The target was a blue (type 1) copper domain-containing protein from Betaproteobacteria.

Target sequence: MQTKSIARGLRAGLLATALAGGAAVAAEHEVRIVQYAYAPAELTIKAGDTVTWINGEKRVSHSVLFSATGEESERFFPGERWSRTFDQPGRFEYRCGPHPEMKGLVVVEP

Starting minibinder sequence: SNRALFRRLTATEAGQYASLDLLRERAAEASPDFRSDILYVIAQMAEAFSSGTFREHEERLEGMFVAVMGRWEDEQAAR

Here is the predicted structure of the unmutated complex.
Amino acid sequence: MQTKSIARGLRAGLLATALAGGAAVAAEHEVRIVQYAYAPAELTIKAGDTVTWINGEKRVSHSVLFSATGEESERFFPGERWSRTFDQPGRFEYRCGPHPEMKGLVVVEP
Amino acid sequence: SNRALFRRLTATEAGQYASLDLLRERAAEASPDFRSDILYVIAQMAEAFSSGTFREHEERLEGMFVAVMGRWEDEQAAR
Repeated sequence: MQTKSIARGLRAGLLATALAGGAAVAAEHEVRIVQYAYAPAELTIKAGDTVTWINGEKRVSHSVLFSATGEESERFFPGERWSRTFDQPGRFEYRCGPHPEMKGLVVVEP
Repeated sequence: SNRALFRRLTATEAGQYASLDLLRERAAEASPDFRSDILYVIAQMAEAFSSGTFREHEERLEGMFVAVMGRWEDEQAAR
């Protein structure tokens, strides 16, 4: 079973988005949360891409609260994740609801 | 283990109420940051119990329960 090698090759093959000239292929991005910080704190993506936040803490929940709209994710506990697709260009400042000094930014390009 | 405790408690309606009371006792002793997490878990479990959706959410609720109970045990051991 060569699934690991195929998956790695597929990841490289998916980077052949150049194949299609391809703005049409939505990408997925990860932000890890460790030590009360979003990593990376600033992430640049294209409209249509999805970002997944992954809680890497041992004991503490976190959330994603978008400052401009007040929209807040459910809390996600250690090992849990939360995702959002960004369809519109813009700058999306956010913080953790229960930990307001934890700040991040998603920059969405057309 | 806290997984076994969750499963035993939530197997009956009376145990479900007991699980909430247990978490409320823990919240009363917790620091503000930790209390906020425990209160969130109480709200999620209570909603699932009262709405009849516990089975649909059971795995996630178990995970949250285990996380807060484990943290409480860690804090007690540090005293």

All structures and outcomes here were computed, so they are predictions of binding and not measurements.

## Ser36 and Tyr40

The first mutant changed binder serine 36 to threonine and tyrosine 40 to lysine. Both original residues hydrogen-bonded to target Arg75, and Tyr40 also packed against Arg75 and Phe77. The modelled interaction got weaker, and no reliable pose emerged. Lysine may have been a poor neighbour for the positive arginine, though threonine could have contributed too.

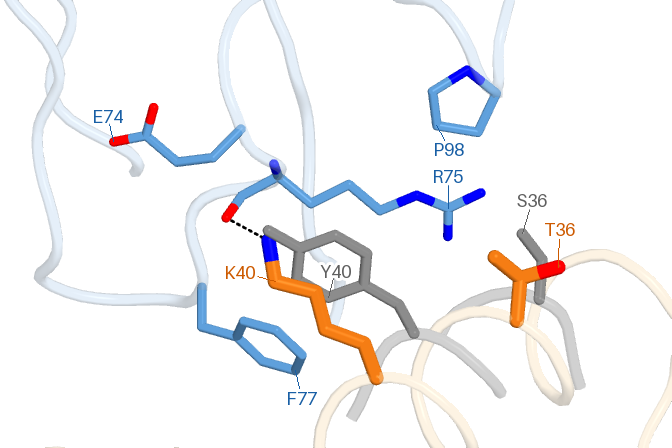
Tyrosine 40 to lysine and serine 36 to threonine near target Arg75 and Phe77, with old side chains gray, new ones orange and target residues blue. Dashes in these pictures mark polar contacts in a single prediction; a bond that most other predictions lack is treated as absent in the text.

## Asp37 and Ala67

Binder aspartate 37 to glutamate was paired with alanine 67 to tyrosine. Asp37, in helix 3, hydrogen-bonded to target Ser61, formed a salt bridge with Arg75 and lay against Phe77; Ala67 only grazed Arg59, Phe77 and Pro78. This mutant was less likely to bind, by the model, and its placement was uncertain. Either larger side chain might have crowded the interface.

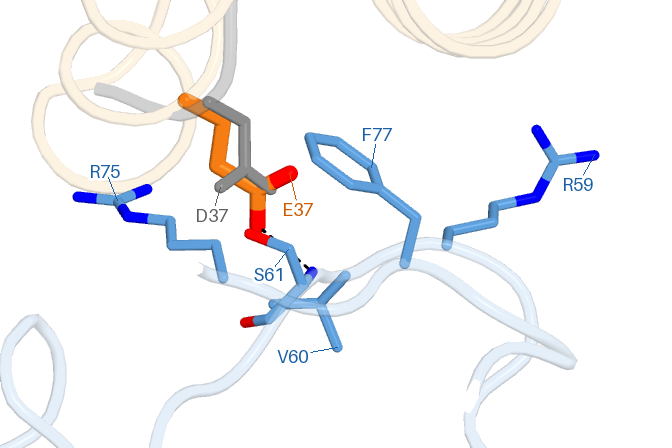
Aspartate 37 to glutamate beside target Ser61, Arg75 and Phe77.

## Asp37 alone

Changing aspartate 37 to histidine tested the binder's link to target Ser61 and Arg75 in isolation. The result was inferior by the score, with no dependable pose. A bulkier, mostly neutral ring probably could not reproduce the carboxylate's hydrogen bonds and charge pairing.

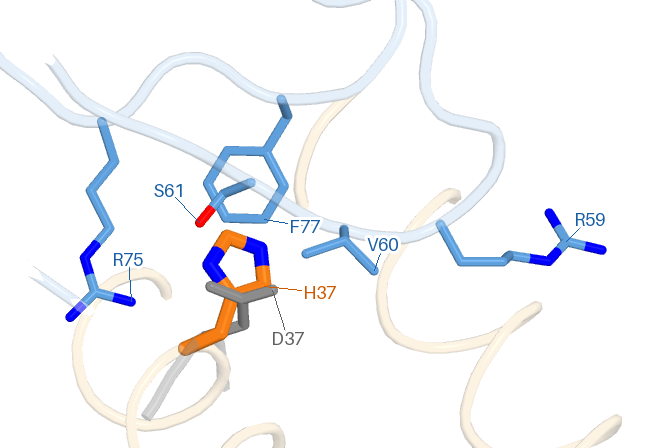
Aspartate 37 to histidine, overlaid on the earlier pose near target Ser61 and Arg75.

## Ser36 and Arg60

Binder serine 36 to arginine came with arginine 60 to histidine. Ser36 bonded to target Arg75, while Arg60, in helix 4, reached that residue's backbone and formed salt bridges with Glu74 and Glu80. The pair was predicted to destabilize the complex, and the model could not place the binder confidently. Repulsion near Arg75 and lost salt bridges were both plausible causes.

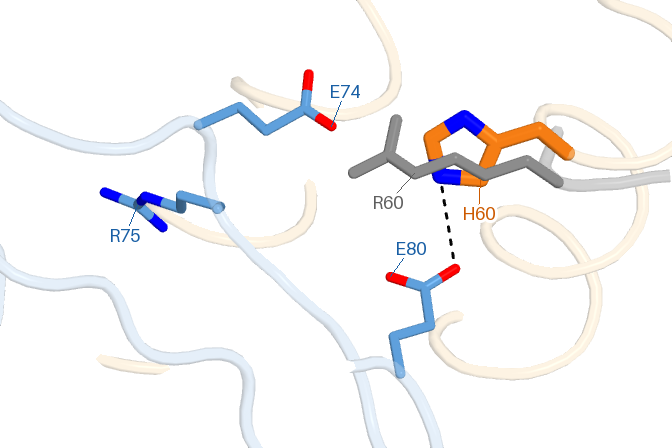
Arginine 60 to histidine near target Glu74, Arg75 and Glu80.

## Val41, Arg60 and Met64

This mutant combined valine 41 to alanine, arginine 60 to tyrosine and methionine 64 to leucine. Binder Val41 and Met64 rested against target Phe77, and Arg60 paired with Glu74 and Glu80. It was expected to be a weaker binder and had no trustworthy pose. Charge and hydrophobic shape changed together, so the cause remained open.

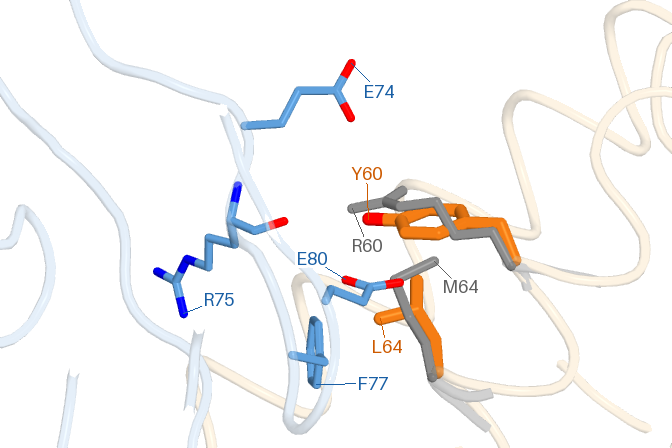
Arginine 60 to tyrosine and methionine 64 to leucine, overlaid on the earlier pose near target Glu74, Phe77 and Glu80.

## Gly70 and Arg71

In binder helix 4, glycine 70 to glutamate accompanied arginine 71 to histidine. Gly70 scarcely reached target Arg59, whereas Arg71 packed against it. The modelled interaction got much stronger, making this the best design so far. Glu70 formed a salt bridge with Arg59, His71 kept the packing, and binder Asp33 gained a hydrogen bond to target Tyr36. Adding a negative charge and removing a positive one probably suited Arg59, although their effects were not separated.

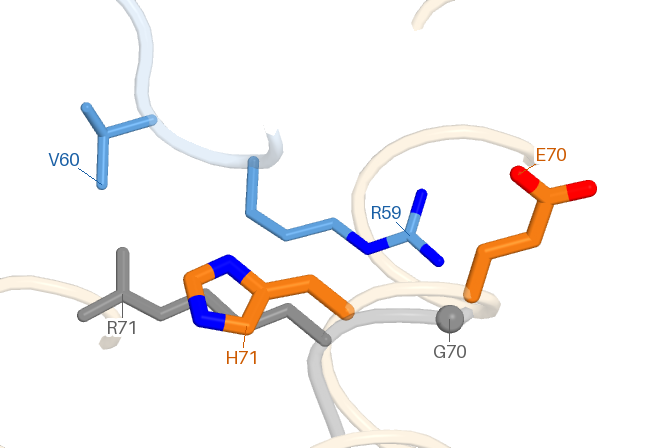
Arginine 71 to histidine and glycine 70 to glutamate beside target Arg59 and Val60.

## Asp33

The next substitution was aspartate 33 to threonine, at a helix 3 position that hydrogen-bonded to target Tyr36 and His99 and packed on Tyr36. It proved inferior by the score to the best design so far. Thr33 merely brushed His99, binder Ser36 lost a backbone hydrogen bond with target Arg75, and Asp37 no longer packed on Ser61. The carboxylate seemed to help seat this stretch of helix.

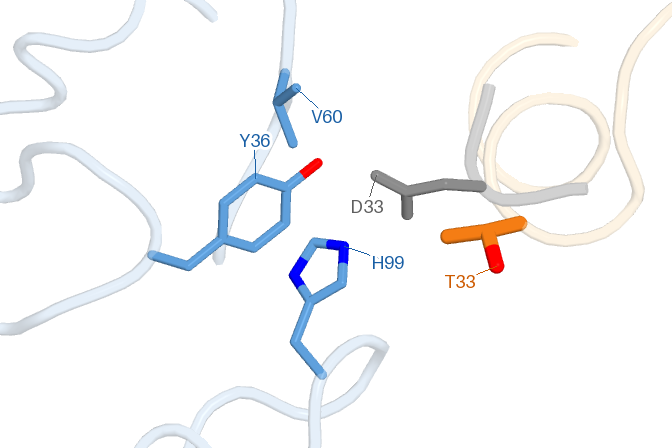
Aspartate 33 to threonine near target Tyr36, Val60 and His99.

## Thr12, Gln16 and Leu39

Threonine 12 to serine, glutamine 16 to arginine and leucine 39 to glutamate altered a binder loop, helix 2 and helix 3, respectively. None of these positions touched the target consistently. The mutant was superior by the score, and all three substitutions were carried forward. The new residues made no lasting target contacts either, leaving the gain unexplained.

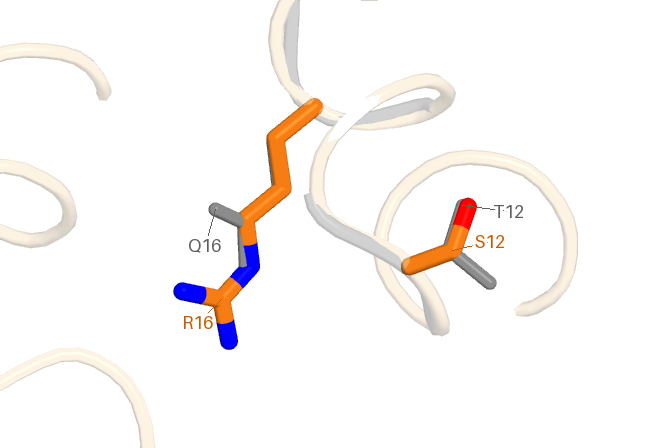
Threonine 12 to serine and glutamine 16 to arginine, with the old binder overlaid on the new pose and no target residue close enough to show.

## Asp74

Changing binder aspartate 74 to glutamate lengthened a side chain that formed a salt bridge with target Arg59. Predicted binding was essentially unchanged, so aspartate stayed. The glutamate paired with both Lys58 and Arg59 of the target, but the extra bridge brought no evident benefit, perhaps because it joined flexible side chains.

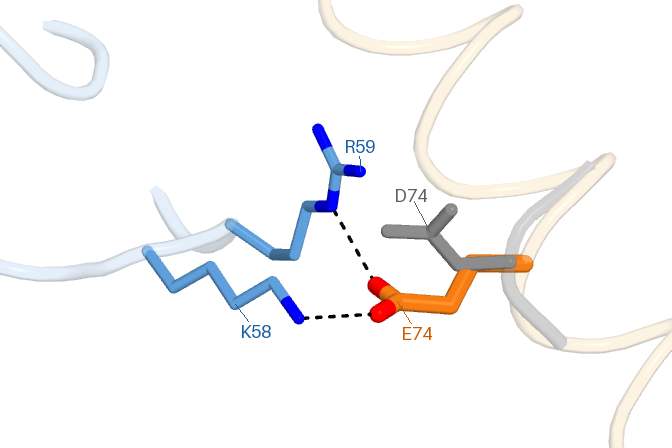
Aspartate 74 to glutamate beside target Lys58 and Arg59.

## Glu59 and Asp74

Binder glutamate 59 to tyrosine was combined with aspartate 74 to asparagine. Glu59 had no regular target partner, while Asp74 paired with target Arg59. By the model, this mutant was far less likely to bind. Asn74 still lay against Arg59 but lost the salt bridge, and Tyr59 found no partner. The missing bridge was the likelier cause, though an indirect effect of Tyr59 was possible.

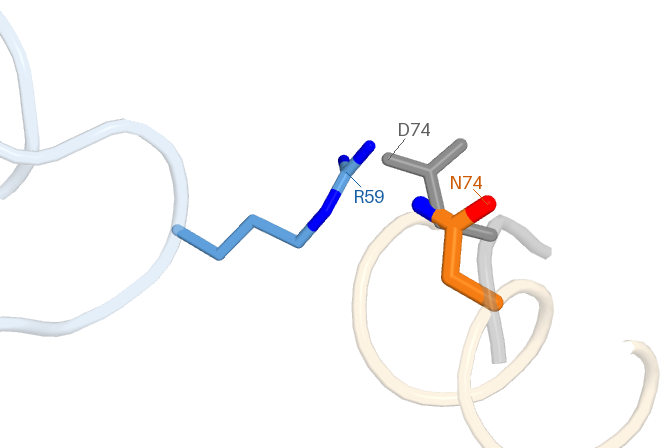
Aspartate 74 to asparagine beside target Arg59.

## Ser36 and His71

Serine 36 to alanine and histidine 71 to asparagine changed the binder residues that bonded to target Arg75 and packed on Arg59, respectively. Together they were predicted to destabilize the complex greatly, leaving no convincing pose. Loss of the serine hydroxyl, the histidine ring or both could have been responsible.

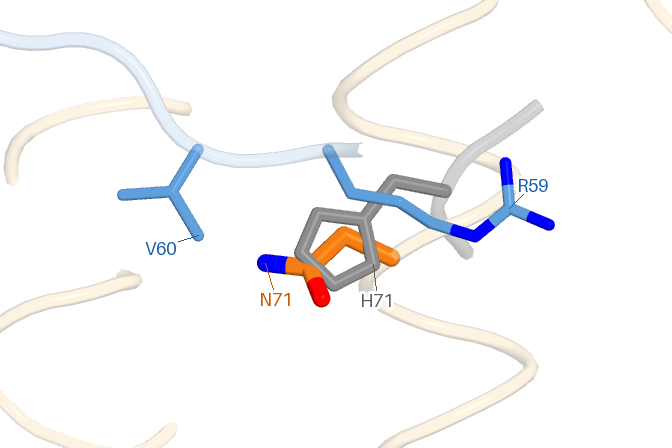
Histidine 71 to asparagine near target Arg59 and Val60.

## Asp37 and Glu59

This mutant carried aspartate 37 to methionine and glutamate 59 to glutamine. Binder Asp37 engaged target Ser61, Arg75 and Phe77, whereas Glu59 had no stable contact. The modelled interaction got much weaker. Met37 retained only the packing on Phe77, Gln59 stayed unengaged, and binder Glu70 gained packing on target Arg59. Hydrophobic contact apparently could not replace the polar bonds at 37, although Gln59 was not tested alone.

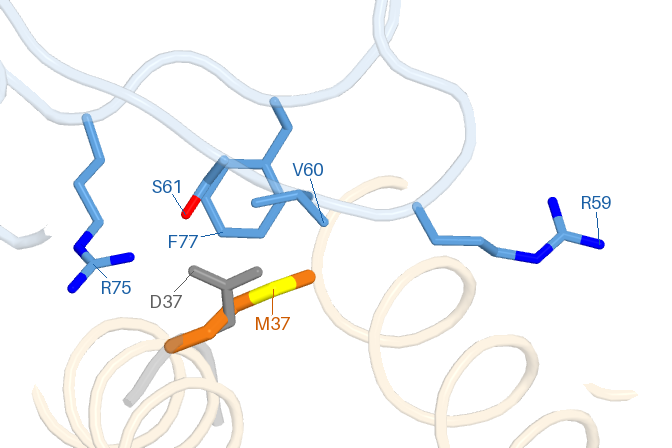
Aspartate 37 to methionine near target Ser61, Arg75 and Phe77.

## Asp37 and Arg60

Aspartate 37 to asparagine neutralized the binder's partner for target Arg75, and arginine 60 to glutamate reversed the charge facing target Glu80. A far weaker binder was expected, and the pose was unresolved. Both salt bridges were presumably forfeited, and Glu60 may also have repelled Glu80.

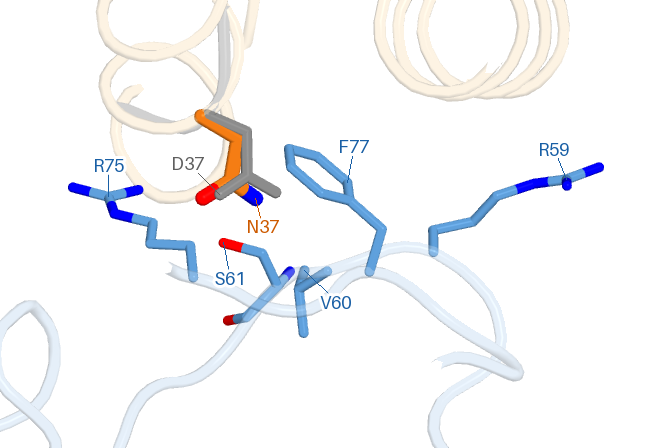
Aspartate 37 to asparagine, overlaid on the earlier pose near target Ser61 and Arg75.

## Phe34

Phenylalanine 34 to leucine changed a binder helix 3 residue with no persistent target contact. The substitution was predicted to stabilize the complex and joined the best design so far. Leu34 made no steady contact itself, but neighbouring Asp33 gained packing on target Val60, while binder Val41 lost its contact with Phe77. The smaller side chain may have let the helix settle differently.

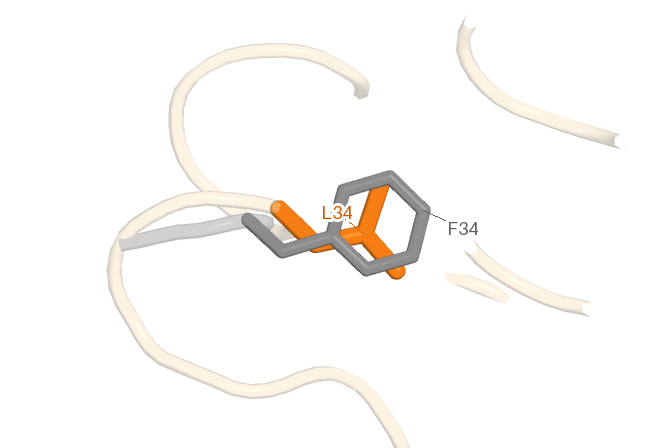
Phenylalanine 34 to leucine, with no target residue close enough to show.

## Asp37, Tyr40 and Arg60

Aspartate 37 to glutamate, tyrosine 40 to histidine and arginine 60 to histidine replaced binder residues that all bonded to target Arg75. The mutant was markedly inferior by the score and lacked a reliable pose. The network around Arg75 probably needed more than a retained charge at 37 and a ring at 40, but no single substitution could be blamed.

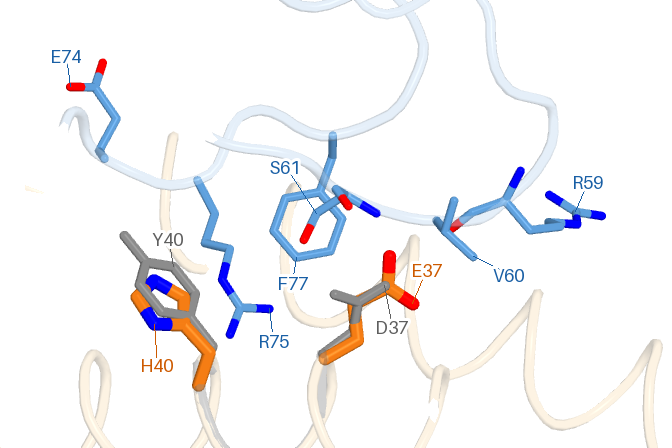
Aspartate 37 to glutamate and tyrosine 40 to histidine, overlaid on the earlier pose near target Ser61, Arg75 and Phe77.

## Asp21

Aspartate 21 to glutamate lengthened a side chain in binder helix 2 that had no steady target contact. The modelled interaction held about level, and the substitution was dropped. Glu21 kept the charge and likewise stayed out of the interface.

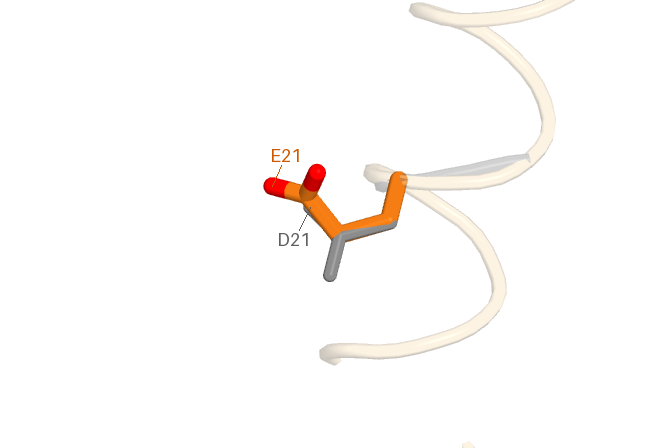
Aspartate 21 to glutamate, with the old binder overlaid on the new pose and no target residue close enough to show.

## Ala67

Alanine 67 to methionine enlarged a binder helix 4 residue that only skimmed target Phe77. The model rated this mutant less likely to bind, so alanine stayed. Met67 did pack on Phe77, but its bulk may have strained the surrounding fit, an idea consistent with the earlier mutant containing Tyr67.

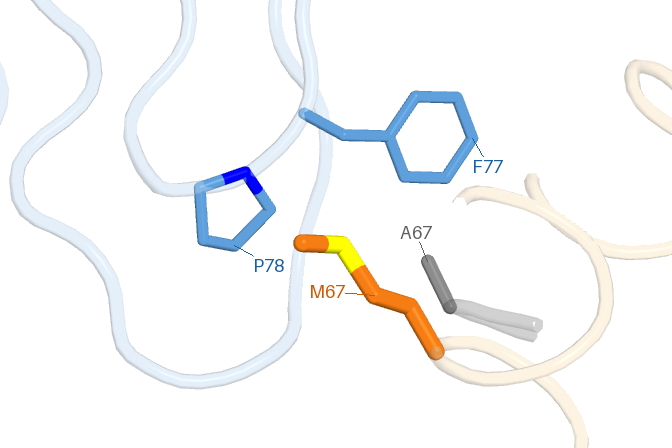
Alanine 67 to methionine beside target Phe77 and Pro78.

## Ser19

Serine 19 to leucine made a binder helix 2 position hydrophobic; the serine had no regular target partner. Predicted binding was much the same, and serine was retained. Leu19 also went without a partner, which probably explained the indifference.

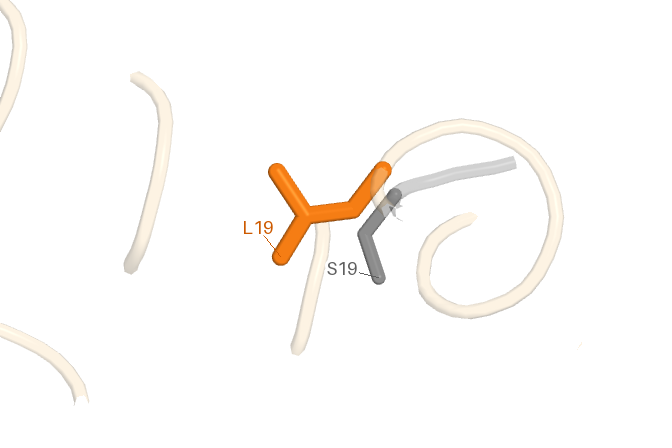
Serine 19 to leucine, with no target residue close enough to show.

## The resulting design

The best design overall carried Ser12, Arg16, Leu34, Glu39, Glu70 and His71. It was expected to be a much stronger binder than the start, with a confidently modelled interface.

Final sequence: SNRALFRRLTASEAGRYASLDLLRERAAEASPDLRSDIEYVIAQMAEAFSSGTFREHEERLEGMFVAVMEHWEDEQAAR

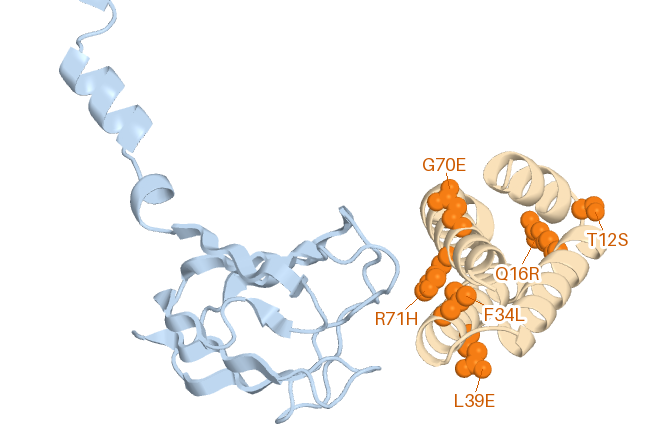
The final complex, with the target pale blue, the binder pale orange and side chains that differ from the start as orange spheres.

## What the predictions favored

The predictions favored binder helices 3 and 4 meeting the target's loops with matched charges. In helix 3, that meant aspartate at 33 for target Tyr36 and His99, and aspartate at 37 for Ser61 and Arg75; every mutant replacing either scored lower. Ser36 and Tyr40 supplied further hydrogen bonds to target Arg75, and Arg60 linked its backbone to target Glu80, though these three were only ever changed alongside other positions.

Target Arg59 was best served by acidic residues at binder positions 70 and 74, with histidine packing from 71; either acid suited 74. Target Phe77 was covered by the ring of binder Tyr40 and the hydrophobic Met64 and Val68. Outside the direct contacts, leucine was preferred to phenylalanine at binder position 34.

The predictions argued against removing the charges facing target Arg59, Arg75 and Glu80, enlarging binder Asp37 or Ala67, and assuming that an extra contact meant a better design.